# Nanobody mutations against a Brevundimonas DUF7684 family protein

Target, a DUF7684 family protein or one domain of it: MKVSYLHLPAGGEVPAVGPNEPFKAIVVAEQAVDQDWRAAVSRWLVSTGCLYMMAWGVECASWDDSVDWACLHARDFADLADYENLVMTTWHEQEALAEAFWFAGHCAHHPAVALNTTLIVHISSDERREELLRLYDEAQRD

Starting nanobody (VHH): QVQLVETGGGLVQPGGSLRLSCTASGFTFSKKMMTWYRQAPGKQRELVAVIDSRGTETNYTDSVRGRFTISRDNTKNMVYLQMNSLKPEDTAVYYCNVFSSLSWGQGTQVTVSS

The site combines a helical face of the target (Asp65, Asp68, Trp69, Leu72), a loop (Phe77, Tyr83, Leu86) and strand residues (Thr89, Trp91). Numbering is sequential along each chain and follows no antibody scheme. All structures and binding outcomes here are computed rather than measured.

Mutations are in the nanobody. Each mutant is made from and compared with the current lead, initially the starting sequence.

## M33Q and R54D

This double mutant underperforms in silico. In the lead, CDR1 Met33 rests on target Asp68, Trp69 and Leu72, and CDR2 Arg54 hydrogen-bonds to target Ser62. The mutant cannot be placed reliably. Lost hydrophobic packing or a new negative charge near an acidic helix could be responsible.

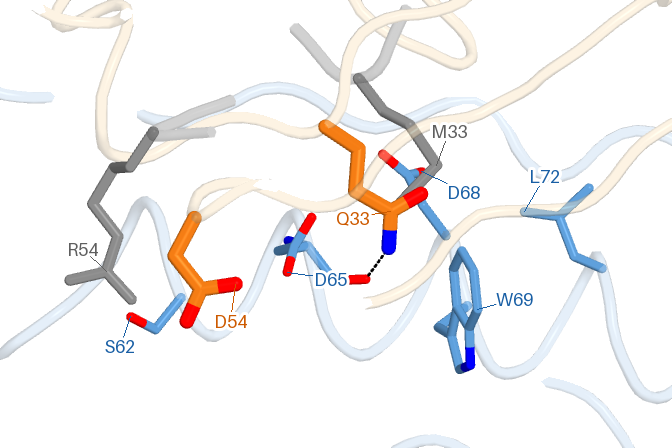
M33Q and R54D, with old side chains gray, new ones orange, and target Ser62, Asp65, Asp68, Trp69 and Leu72 blue. Only one of the repeated predictions is pictured each time, with dashes for its possible hydrogen bonds; the description keeps to bonds found in a majority of the models.

## V50R

V50R also underperforms in silico. CDR2 Val50 sits against target Trp69 and Leu72, and with arginine the binding geometry becomes uncertain. A long, charged side chain probably fits this hydrophobic patch poorly.

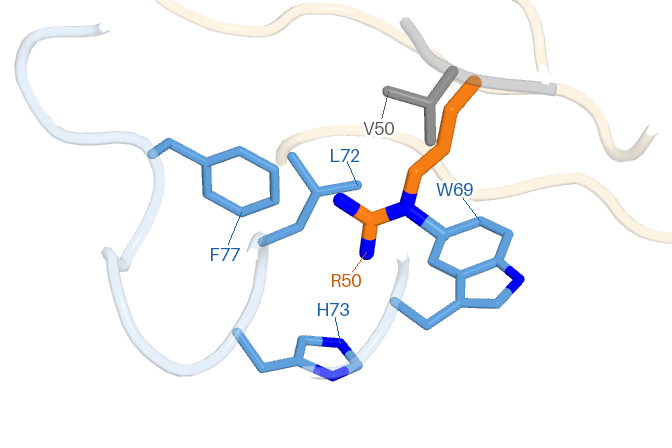
V50R with target Trp69, Leu72, His73 and Phe77.

## K31R

K31R matches the lead in silico and is not kept. CDR1 Lys31 lies against target Trp91 and hydrogen-bonds to its backbone. Arginine keeps the packing but trades the bond for a salt bridge to target Glu93, apparently an even exchange.

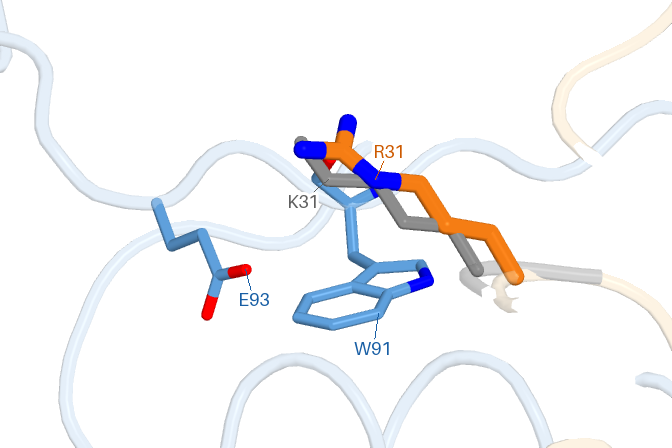
K31R with target Trp91 and Glu93.

## S100W

The computed outcome for S100W is essentially unchanged. CDR3 Ser100 contacts target Leu86, and tryptophan extends that contact to Met88. There seems to be room here, but bulk alone earns nothing.

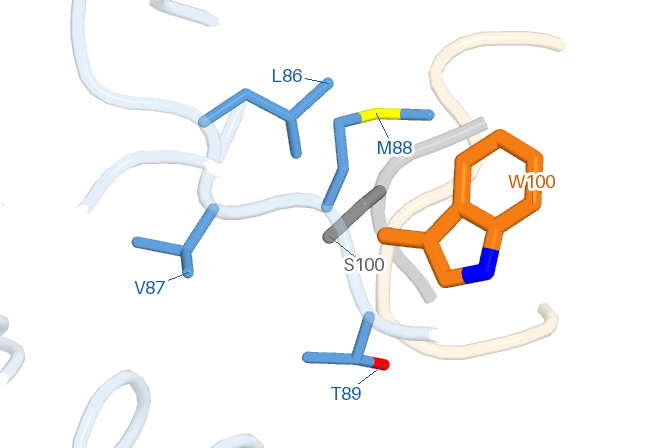
S100W with target Leu86, Val87, Met88 and Thr89.

## S100T and L102W

Together these CDR3 mutations tie with the lead in silico. Thr100 exchanges the contact with target Leu86 for a hydrogen bond to Thr89. Leu102 rests on target Tyr83, while Trp102 also covers Leu86 and Met88. Nanobody Thr61 gains contact with target Phe77, yet the broader packing brings no net benefit.

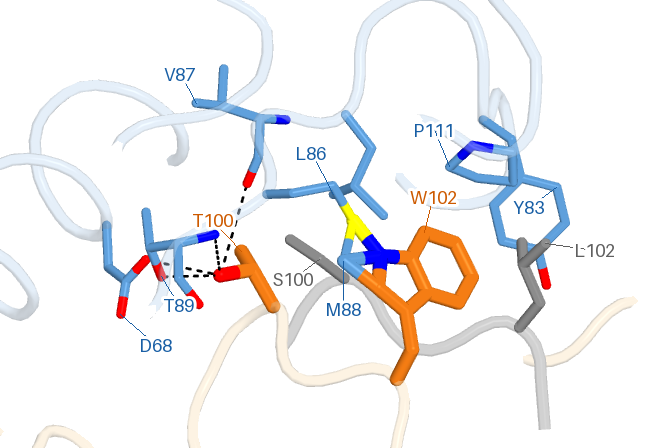
S100T and L102W with target Tyr83, Leu86, Met88 and Thr89.

## S100A

S100A makes little difference in silico. Alanine only grazes target Leu86, Val87 and Met88, so serine's hydroxyl and its contact with Leu86 appear dispensable.

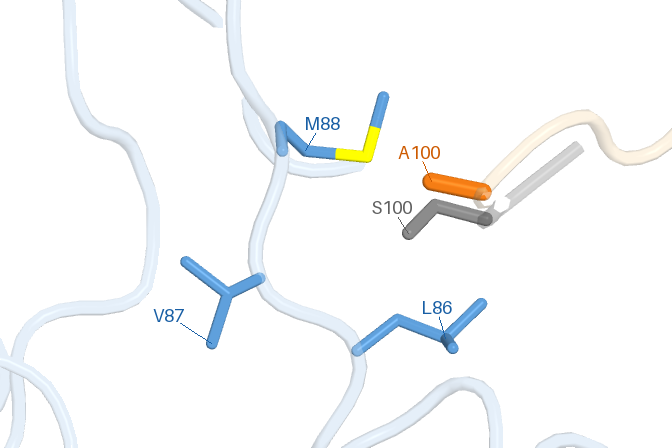
S100A with target Leu86, Val87 and Met88.

## S30R

In silico, S30R is level with the lead. CDR1 Ser30 just brushes target Trp91, and arginine finds no lasting partner, suggesting a peripheral position. Elsewhere, nanobody Leu102 picks up target Leu86.

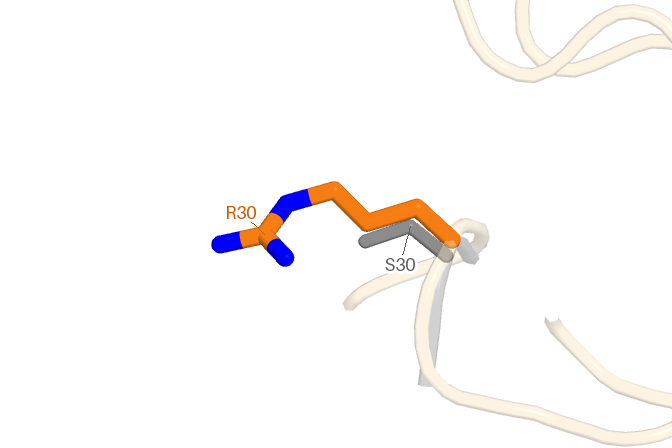
S30R, with the old nanobody overlaid on the new pose and no target residue near enough to draw.

## D52N

D52N performs about as well as the lead in silico and is not adopted. CDR2 Asp52 presses against target Asp65, putting two negative charges together. Neutral asparagine removes that repulsion but makes only glancing contact with Asp65, which may offset the relief.

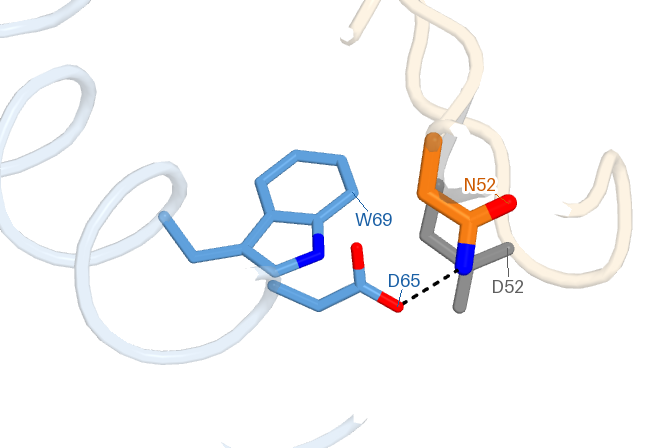
D52N with target Asp65 and Trp69.

## L102E

L102E leaves the prediction about where it was. Glutamate gives up leucine's packing on target Tyr83 and merely skims Met88 and Pro111. New contacts may compensate: nanobody Ser100 hydrogen-bonds to target Asp68 and meets Met88, and nanobody Thr61 reaches target Phe77.

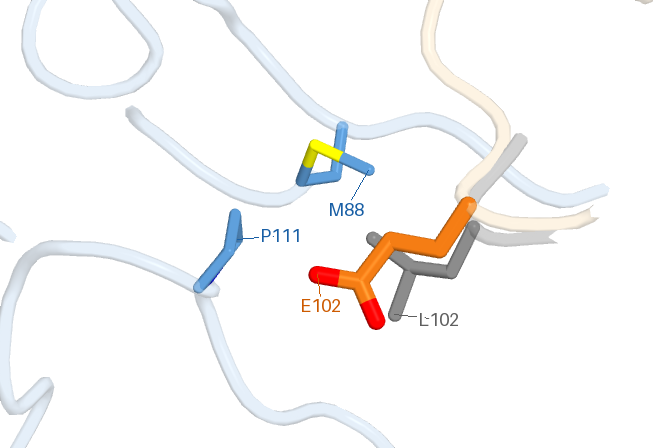
L102E with target Met88 and Pro111, the old nanobody overlaid on the new pose.

## L102V

The L102V mutant is on par with the lead in silico. Valine is shorter than leucine but preserves the hydrophobic contact with target Tyr83.

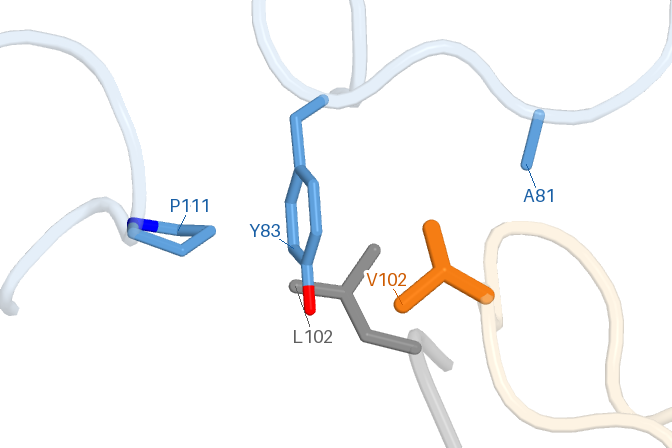
L102V with target Ala81, Tyr83 and Pro111.

## S30H and E57Y

This pair underperforms in silico. The lead's Ser30 hardly engages target Trp91, whereas CDR2 Glu57 both packs against and hydrogen-bonds to target Trp69. The mutant yields no dependable pose. Because position 30 tolerates arginine, losing Glu57 is the likelier cause, though neither mutation is tested alone.

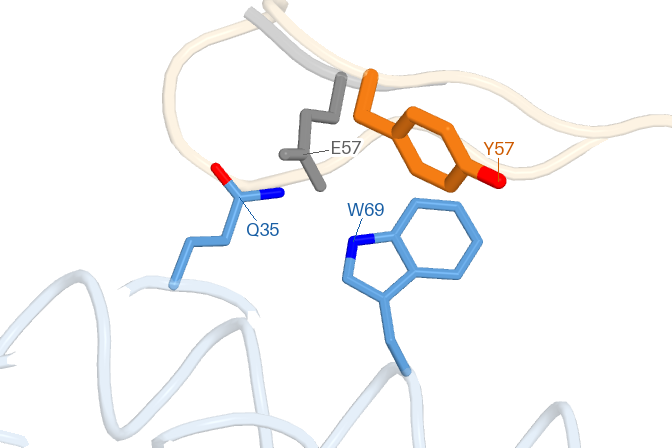
E57Y with target Gln35 and Trp69.

## E57P and N59T

With E57P and N59T, the nanobody underperforms in silico. Both original CDR2 residues lie against target Trp69, and the mutant's placement is too uncertain to assign contacts. Proline cannot reproduce glutamate's hydrogen bond and restricts the backbone, but shortening the reach of position 59 may also matter.

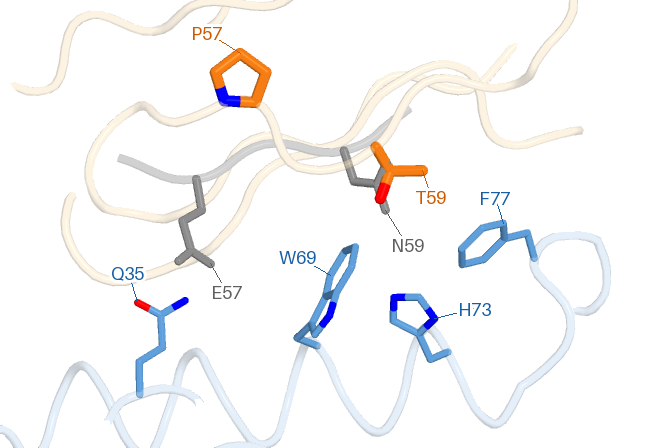
E57P and N59T with target Gln35, Trp69, His73 and Phe77.

## S100Q

S100Q outperforms the lead by a wide margin in silico and replaces it. Glutamine retains serine's contact with target Leu86 and adds hydrogen bonds to target Arg75 and the Val87 backbone. Its amide can donate and accept bonds at the end of a flexible arm. That may explain its advantage over alanine and threonine, which are short, and tryptophan, which mainly adds bulk.

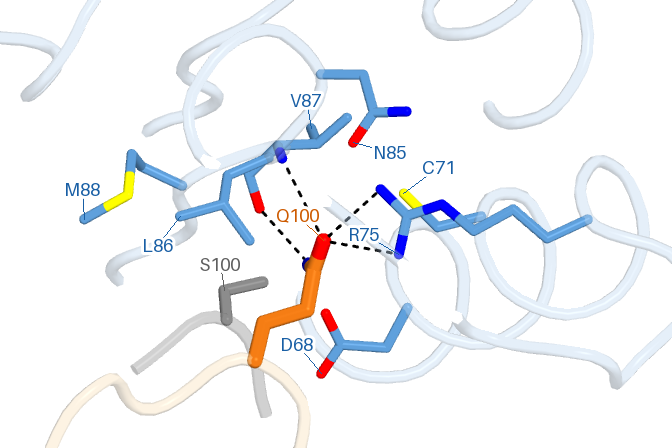
S100Q with target Arg75, Leu86 and Val87.

## K31R and M33F

Added to S100Q, this CDR1 pair outperforms in silico and becomes the current lead. Lys31 only packs on target Trp91 in this background, while Arg31 also bonds to its backbone. Met33 covers target Asp68 and Trp69, and Phe33 extends the coverage to Asp65 and Leu72. Nanobody Gln100 also gains packing on target Val87.

A broad aromatic ring plausibly suits the Trp69 and Leu72 patch. The earlier neutral result for K31R points toward Phe33, but the background differs, so the credit stays with the pair.

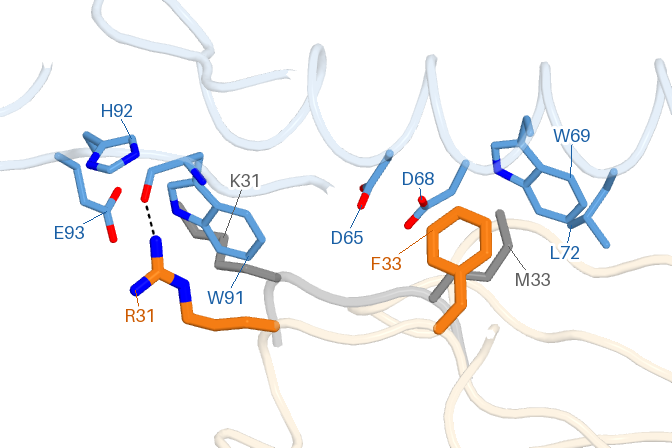
K31R and M33F with target Asp65, Asp68, Trp69, Leu72 and Trp91.

## L102I

L102I underperforms in silico and is dropped. In the current lead, Leu102 contacts target Ala81 and Tyr83, whereas isoleucine keeps only Tyr83. Branching nearer the backbone may cost it the Ala81 contact. Valine branches the same way and is tolerated in the starting design, but there leucine has no such contact to lose.

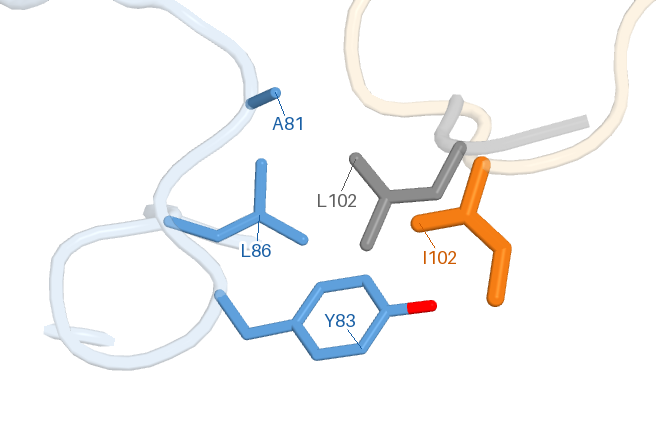
L102I with target Ala81, Tyr83 and Leu86.

## D52N

On the lead carrying K31R, M33F and S100Q, D52N strongly outperforms in silico and is kept. Asp52 rests on target Trp69 with its charge close to Asp65. Asn52 replaces that repulsion with a hydrogen bond to Asp65.

The framework also engages the target loop: nanobody Tyr37 bonds to the Phe77 backbone and packs on Ala78, and nanobody Arg45 forms a salt bridge with Asp79. Nanobody Val50, Ser53 and Asn59 lose contacts with target Leu72, Asp65 and Phe77, respectively. Since D52N is neutral in the starting design, the other mutations probably help position asparagine to bond.

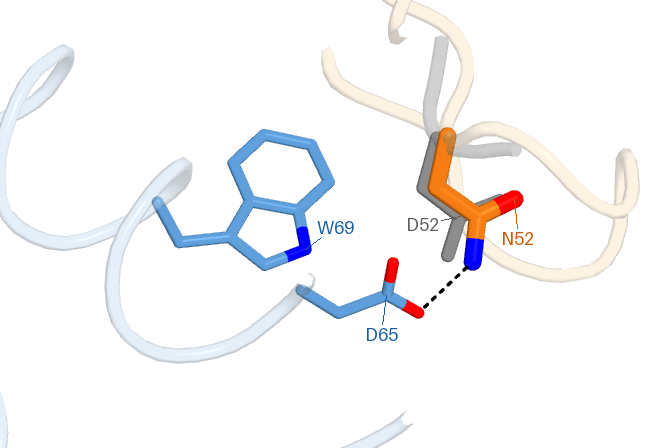
D52N with target Asp65 and Trp69.

## Final design

The best design combines K31R, M33F, D52N and S100Q. It far outperforms the start in silico, with a confidently predicted interface.

Final sequence: QVQLVETGGGLVQPGGSLRLSCTASGFTFSRKFMTWYRQAPGKQRELVAVINSRGTETNYTDSVRGRFTISRDNTKNMVYLQMNSLKPEDTAVYYCNVFQSLSWGQGTQVTVSS

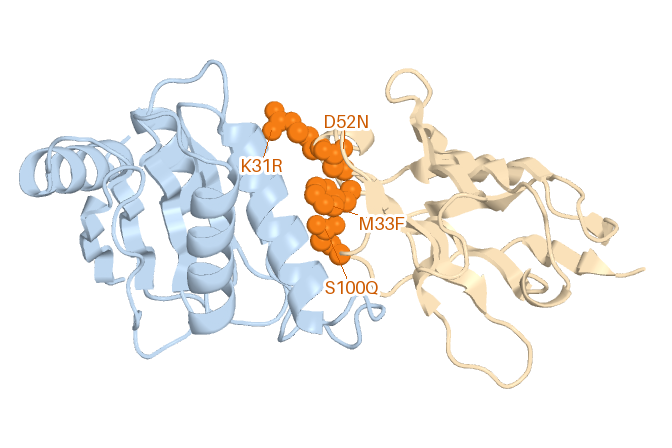
The final complex, with the target pale blue, the nanobody pale orange and the mutated side chains as orange spheres.

## What the target wants from a binder

On the helical face, the predictions favor hydrophobic cover for target Trp69 and Leu72, supplied by nanobody Phe33, Val50 and Phe99, with Glu57 and Asn59 also meeting Trp69. Target Asp65 suits a neutral donor at nanobody position 52 and a positive charge at 54. Nanobody Arg31, introduced alongside Phe33, holds target Trp91.

At the target loop, they favor a long, polar glutamine at nanobody position 100, although the final model retains only its Leu86 packing, with target Arg75 bonding to the nanobody Phe99 backbone. Nanobody Leu102 fits against target Leu80 through Tyr83, while framework Tyr37, Arg45, Leu47 and Trp104 engage target Phe77 through Asp79.

The predictions argue against arginine at nanobody position 50, isoleucine at 102 and, once the other mutations are present, aspartate at 52. M33Q with R54D is also unfavorable, as are both pairs that replace Glu57, even though that residue sits near target Asp65 in the final model.